# Mutating a minibinder against Clostridium YjcQ

The target is the YjcQ protein from Clostridium.

Target sequence: MNKNFKEIMIKVLKDIGEGKEPKYNRYSVSEGYFSSILDYIRNKDFARGMSVIRSSKTSSERVSGYMNPYLTRSGVTYLNKNI

Starting binder sequence: DLAELRRLKDEIVANPNISRDGLKRIARRMIRAFGRMIDALPPSEKWDKRFLRVRRRQVEDILRRLRNLGATRRGIRRRRALAINILEIVDDIS

The predicted pose of the binder on its target:
């Protein structure tokens, strides 16, 4: 994982931990790059409550909504170790 | 208080036919235990405190749903699902 990706992911996790809805434009990244960060967070189980759907029109996965995202124990542990 | 959360989880596991009222009682005890755990952490532990507050809120939401359940087959199915959700919440604490 590159340094820029990690830096932005940590900002996203902090926002989730503070109860803020993460939105791609807050981090000055493309929607696609943001989606990859959320996929990584989901795959590592650092947070839950996000949904990703595959568009039948574009055949790509997209974050479709935020149903009160929250950090897991693993996400909290990661933040504590990397701040 | 973590020991109390584990004991309350074990009570659910040991009683697969637990009543709605039994599950509500356990949920209320868990909510109080979360409160004590949160209050015991210093302000510098903000991520751990926030994590516990979210988990307490999730159990509070489950308690509200339990209060609204009927005695129907659907209501019994939902009660069992809510019990599983409580177990998952406690498992993620440790």
């Amino acid at each position: 994982m590159n340094k820029n990706f990690k830096e932005i992911m940590i900002k996203v996790l902090k926002d989730i931990g503070e109860g803020k809805e993460p939105k791609y434009n807050r981090y000055s990244v493309s929607e696609g790059y943001f989606s990859s960060i959320l996929d990584y967070i989901r795959n590592k189980d650092f947070a839950r409550g996000m949904s990703v759907i595959r568009s039948s029109k574009t055949s790509s996965e997209r974050v479709s909504g935020y149903m009160n995202p929250y950090l897991t124990r693993s996400g909290v542990t990661y933040l504590n170790k990397n701040i | 208080d973590l020991a109390e959360l584990r004991r309350l989880k074990d009570e659910i596991v040991a009683n697969p036919n637990i009543s709605r009222d039994g599950l509500k009682r356990i949920a209320r005890r868990m909510i109080r235990a979360f409160g004590r755990m949160i209050d015991a952490l210093p302000p510098s532990e903000k991520w751990d405190k926030r994590f516990l507050r979210v988990r307490r809120r999730q159990v509070e939401d489950i308690l509200r749903r339990l209060r609204n359940l009927g005695a129907t087959r659907r209501g019994i199915r939902r009660r069992r699902a809510l019990a599983i959700n409580i177990l998952e919440i406690v498992d993620d604490i440790s």

The structures and binding effects described here are computed predictions, not laboratory measurements.

## Helix 3 and the end of helix 4

What does R55H + D92Q + I93Y do to the starting binder?

It is predicted to diminish binding sharply, so the starting design remains the template for further mutation. There, R55 in helix 3 lies against the target's Y70, while D92 and I93 in helix 4 graze the target's R73. The mutant cannot be placed reliably on the target. A shorter side chain at 55, a lost charge at 92 or extra bulk at 93 could each be responsible.

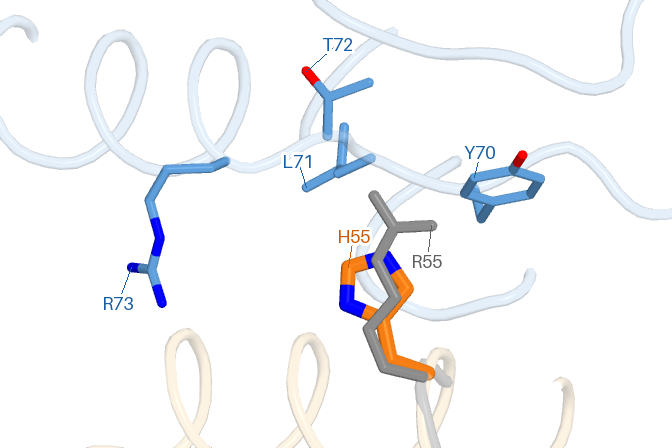
R55H is overlaid on the template's pose near target Y70 and R73, with the old side chain gray, the new one orange and target residues blue. These views use one predicted model apiece and draw its polar contacts as dashes; only those that persist from model to model count as bonds in the text.

How does R50F + F51M + R55Q, all in helix 3, compare?

This mutant ranks far lower, with no dependable binding position. In the template, R50 hydrogen-bonds to the backbone of target G17, and F51 rests on target T72, R73 and V76. Phenylalanine cannot make that hydrogen bond, methionine lacks a flat ring, and glutamine offers Y70 a shorter side chain than R55 does.

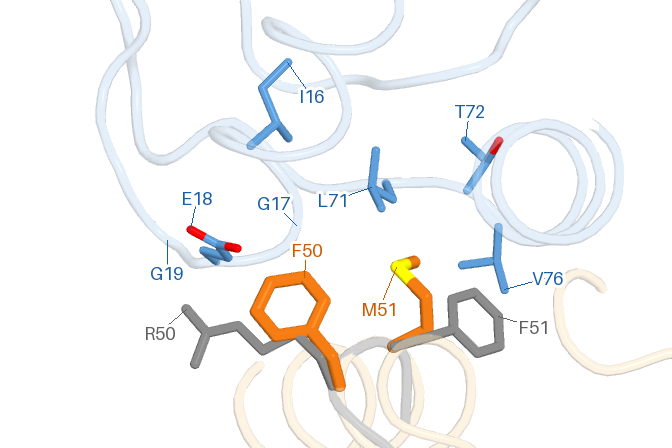
F51M and R50F are laid onto the template's pose beside target G17, E18, T72 and V76.

What happens with K46R + R50L + I93V?

The combination is predicted to boost binding and becomes the template. Where K46 only brushed the target's E18, R46 packs against it and forms a salt bridge. L50 gives up the hydrogen bond to G17, keeping light contact with G17 and E18, and the backbone of V93 now hydrogen-bonds to target R73. These two new polar links may outweigh the lost one, though no single mutation can be credited.

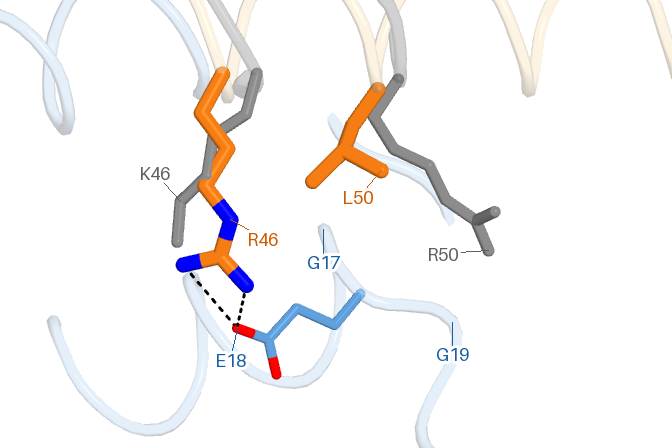
R50L and K46R are shown with target G17, E18 and G19.

## The middle of helix 3

What is the effect of V54I + Q58M?

The pair is expected to hurt badly and is dropped. Binder V54 sits against target Y70, which Q58 just reaches. More hydrophobic surface might seem to suit a tyrosine ring, but the mutant's placement becomes uncertain. Isoleucine may crowd the ring, or methionine may be a poor substitute for the polar glutamine.

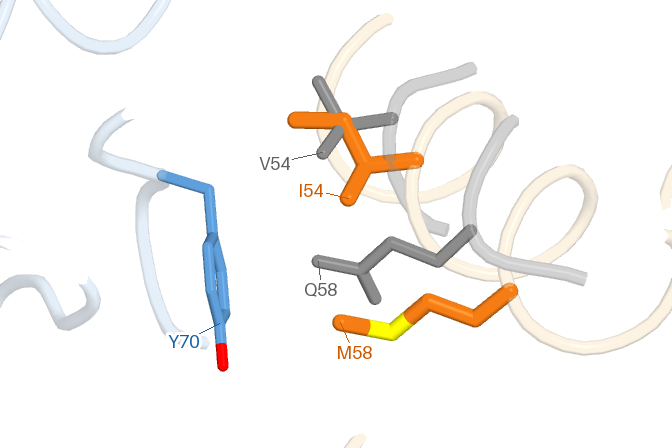
V54I and Q58M appear next to target Y70.

Where does R55V + Q58F rank?

It falls far below the template, and no trustworthy complex emerges. Valine removes a positive charge close to the target's R48, which should ease repulsion, but it also removes the long side chain lying on Y70. That packing may matter more than the repulsion, or a phenylalanine at 58 may not fit.

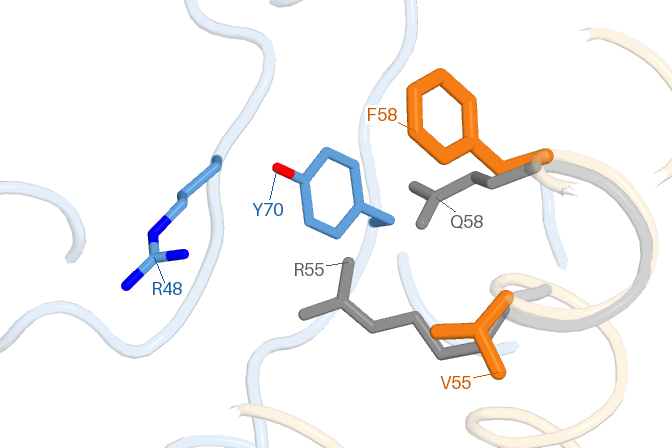
Q58F and R55V are superimposed on the template's pose near target R48 and Y70.

How does D48L + L50I + F51Q fare?

It is predicted to impair binding severely, leaving the binder without a settled position. Binder D48 normally forms a salt bridge with target R73 and a hydrogen bond with N80, and leucine can make neither. Glutamine replaces the F51 ring that covers target L71, T72, R73 and V76. L50I is a milder change at a lightly touching position.

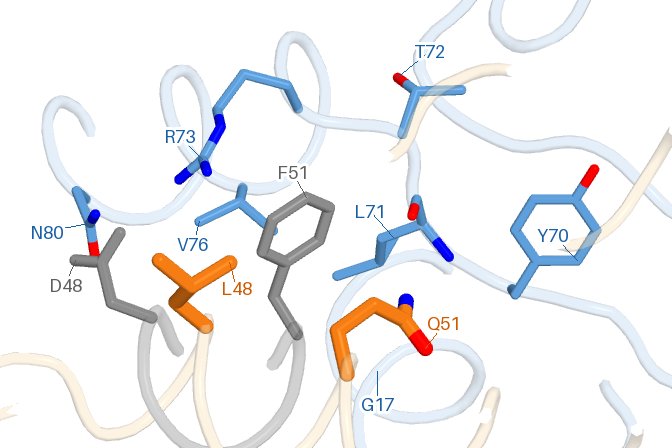
F51Q and D48L are shown among target L71, T72, R73, V76 and N80.

What about D48L + F51Q, with L50 left alone?

This too ranks far lower and has no reliable placement, so L50I is not needed to explain the previous loss. The pair puts a hydrophobic residue against polar partners and a polar residue on a largely nonpolar patch. Either mismatch could be enough.

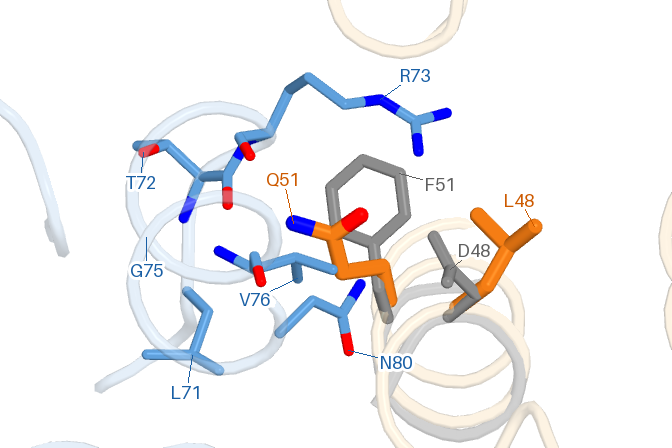
F51Q and D48L are overlaid on the template's pose by target R73, V76 and N80.

## Charged positions and the C terminus

What follows from R55D + D92N?

Binding is predicted to diminish greatly, and the template stays. Aspartate at 55 could in principle attract target R48, but it is too short to cover Y70 as arginine can. Meanwhile, D92N removes a negative charge near target R48 and R73. The docking is too uncertain to show whether any new salt bridge forms.

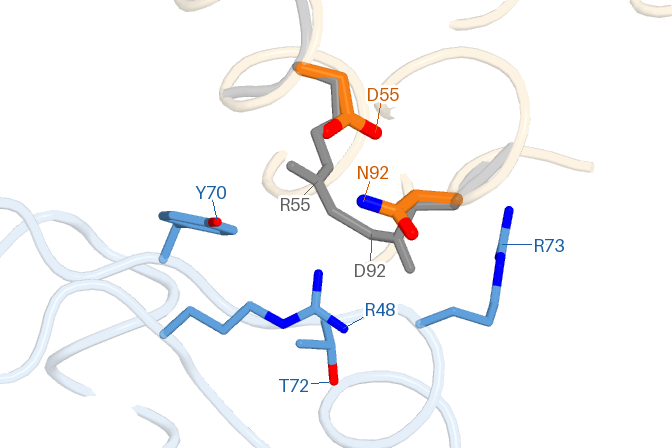
D92N and R55D are set onto the template's pose with target R48, Y70, T72 and R73.

How does the binder respond to R46G + F51D + D92A?

These mutations are expected to hurt a great deal, and they yield no credible complex. Glycine eliminates the salt bridge to target E18 and tends to weaken helices. Aspartate puts a charge where F51 packed on target V76 and its neighbors, and alanine removes the acid near the two target arginines.

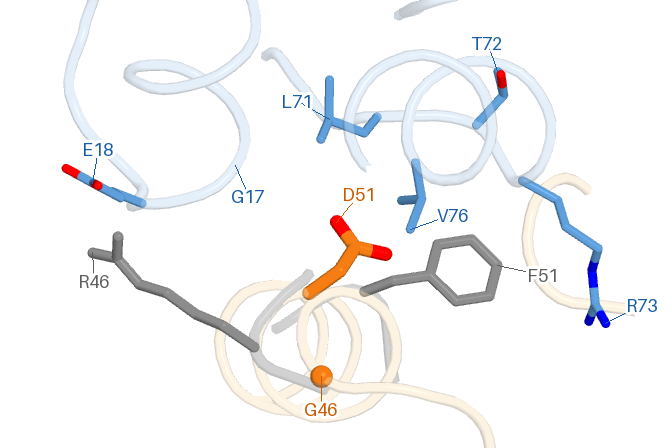
F51D and R46G are drawn with target E18, T72, R73 and V76.

What comes of R65A + S94T?

The mutant ranks higher and becomes the new template. Neither position 65 in helix 3 nor position 94 at the chain's end touches the target steadily, before or after. The contacts do not explain the gain, which might arise within the binder's own fold.

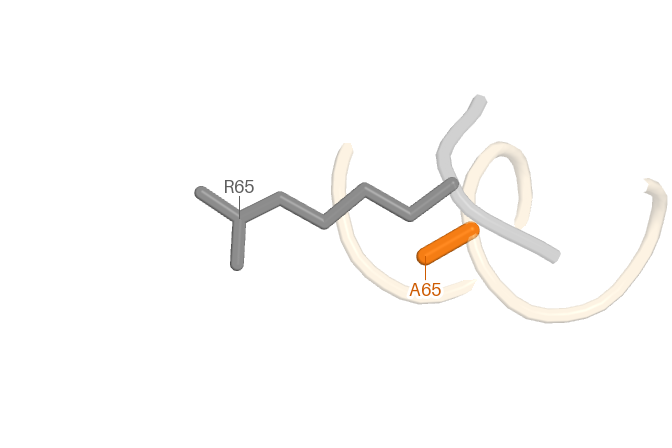
R65A is shown with no target residue close enough to draw.

What does L50A + V93P change?

It is predicted to impair binding heavily and is not kept. In the current template, L50 packs on target E18 and the V93 backbone hydrogen-bonds to R73. Alanine shortens the first contact's reach, while proline may distort the end of helix 4 and disturb the second. The resulting arrangement is too uncertain to confirm either idea.

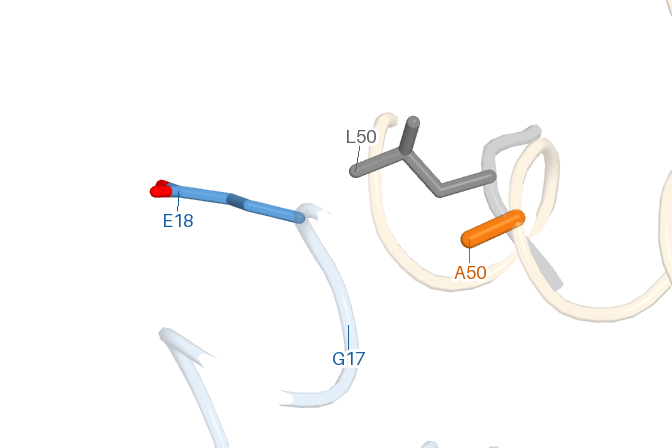
L50A is shown beside target G17 and E18.

How does W47N + R55F measure up?

It ranks far lower, with no convincing fit. Binder W47 spans target K14, G17, E18, L79 and I83, a surface that a small, polar asparagine is unlikely to cover. Phenylalanine at 55 could in principle stack on Y70, but any such benefit fails to rescue the pair.

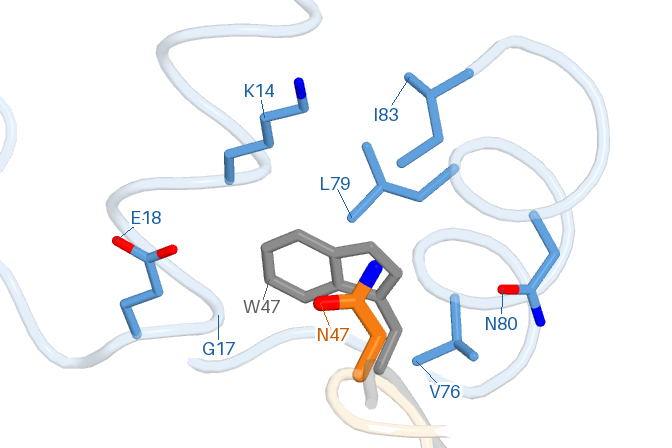
W47N is laid onto the template's pose among target K14, G17, E18, L79 and I83.

And F51Q + V93M?

A steep drop in binding is predicted, again without a dependable position on the target. Methionine can still offer the backbone hydrogen bond that V93 makes to target R73, whereas glutamine cannot reproduce the F51 ring. Every mutant carrying F51Q ranks far lower, making it the likelier cause, although it never appears alone.

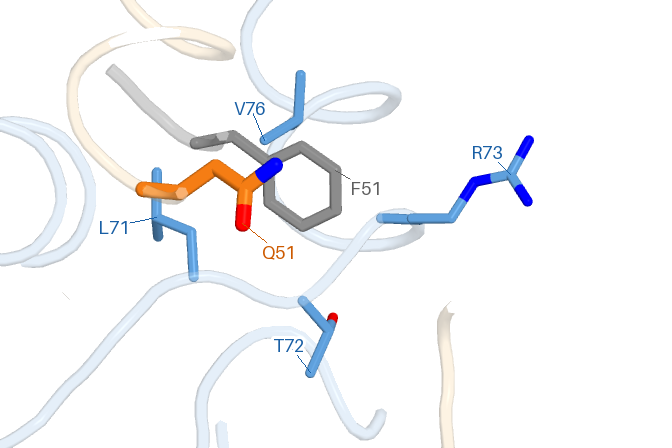
F51Q is shown against target L71, T72, R73 and V76.

## Positions facing the target's E18 and Y70

What is the result of L50A + Q58H?

The pair is expected to hurt substantially, though the complex remains defined enough to inspect. A50 loses leucine's packing on target E18 and only grazes G17, while H58 packs on Y70. Elsewhere, binder W47 gains contact with target V76. Binder D92 gains a salt bridge to target R48 but loses its packing on T72 and its hydrogen bond to the R73 backbone. The new contacts apparently do not make up for the lost ones.

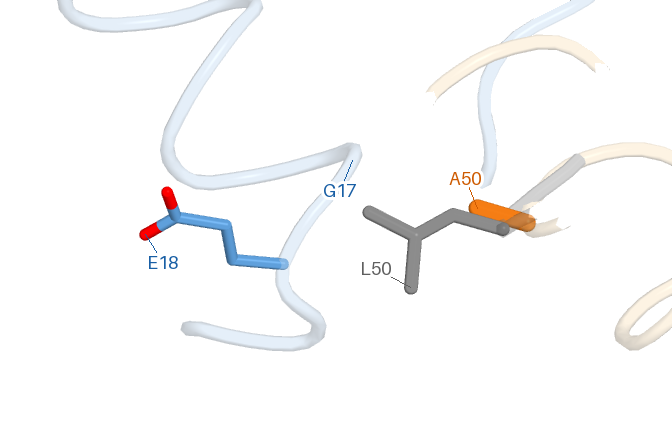
L50A appears with target G17 and E18.

Where does L50H + V54I + D92N land?

It ranks far below the template and cannot be docked with confidence. Histidine puts a polar ring where leucine met target E18, isoleucine adds bulk against Y70, and asparagine neutralizes the residue resting on T72 and bonding to the R73 backbone. Both V54I and D92N occur in earlier poorly ranked mutants, so the blame cannot be assigned.

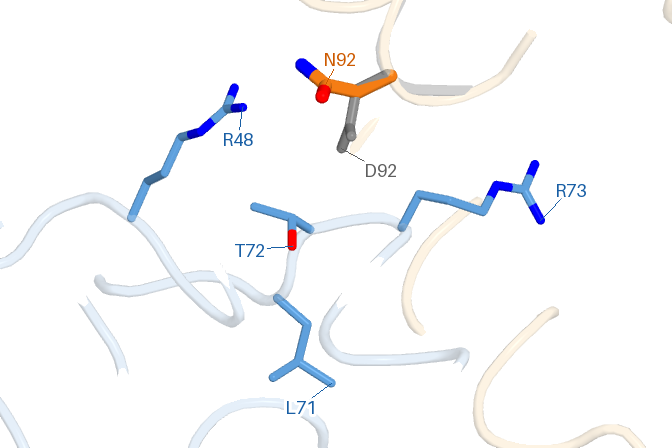
D92N is overlaid on the template's pose near target R48, T72 and R73.

What does F34L + V54T do?

It is predicted to improve binding and is carried forward. Position 34 in helix 2 has no steady target contact with either residue. T54, similar in size to valine but more polar, touches target Y70 more lightly, and binder E88 in helix 4 gains a salt bridge to target R48. A small repositioning may allow that bridge, but either mutation could cause it.

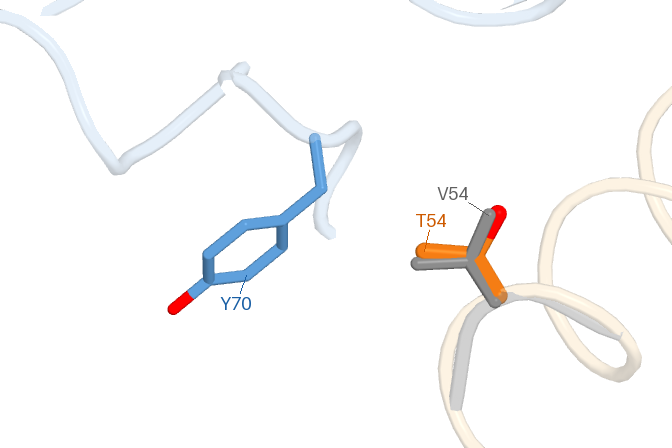
V54T is shown next to target Y70.

How about L50R + Q58Y?

This pair is predicted to diminish binding markedly and is set aside, with its placement unresolved. Arginine replaces the leucine on target E18, and tyrosine adds a large ring at the edge of Y70. Since the starting design docks with R50, the tyrosine is a plausible suspect, but the surrounding binder has changed too.

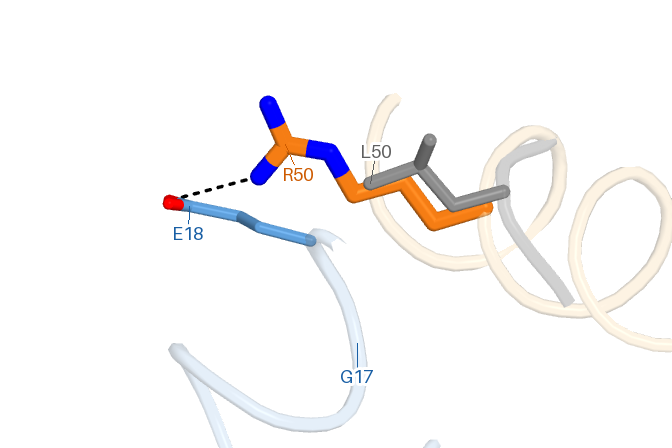
L50R is drawn beside target G17 and E18.

What effect does I38V + R46K have?

The mutant ranks higher and becomes the template. Position 38 in helix 2 makes no steady target contact before or after. K46, the starting residue, now packs on target E18 and forms a salt bridge just as R46 did. Either positive side chain can therefore serve, and the contacts leave the gain unexplained.

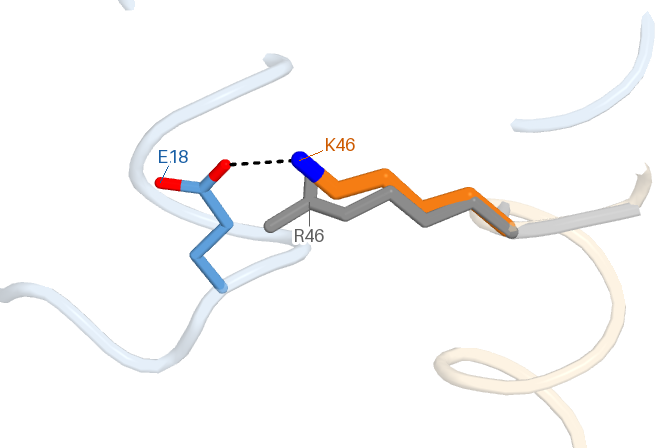
R46K is shown with target E18.

## The whole interface

The best design ranks far higher than the start and has a confidently predicted interface. It carries F34L + I38V + R50L + V54T + R65A + I93V + S94T.

Its sequence: DLAELRRLKDEIVANPNISRDGLKRIARRMIRALGRMVDALPPSEKWDKLFLRTRRRQVEDILRALRNLGATRRGIRRRRALAINILEIVDDVT

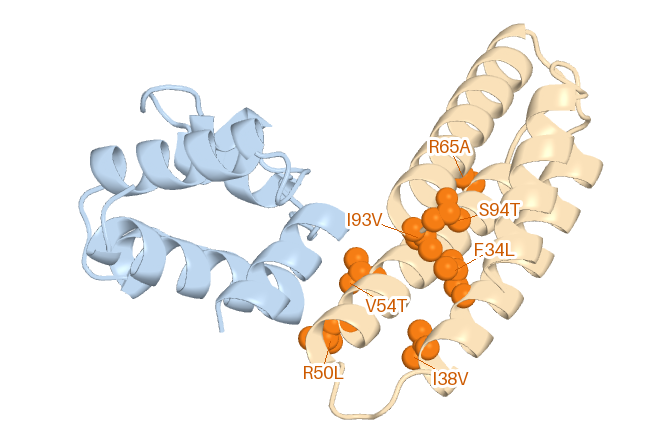
The final complex shows the target in pale blue, the binder in pale orange and the side chains that differ from the start as orange spheres.

What does this target want from a binder?

The predictions favor two aromatic anchors in helix 3: W47 across target K14, G17, E18, L79 and I83, and F51 on target L71, T72, R73 and V76. Between them, an acidic residue at binder 48 pairs with target R73 and N80. Target E18 is best met by lysine or arginine at 46, with leucine at 50 alongside. Near target Y70, the favored residues are arginine at 55 despite the nearby like charge, a compact threonine or valine at 54, and glutamine at 58. From helix 4, E88 pairs with target R48, while D92 and the V93 backbone hold target R73.

The predictions argue against replacing the aromatic anchors, neutralizing D48 or D92, substituting R55, enlarging 54 or 58, and placing proline or larger residues at 93. Because every mutant combines several mutations, these are patterns across mutants, and no position's contribution is established on its own.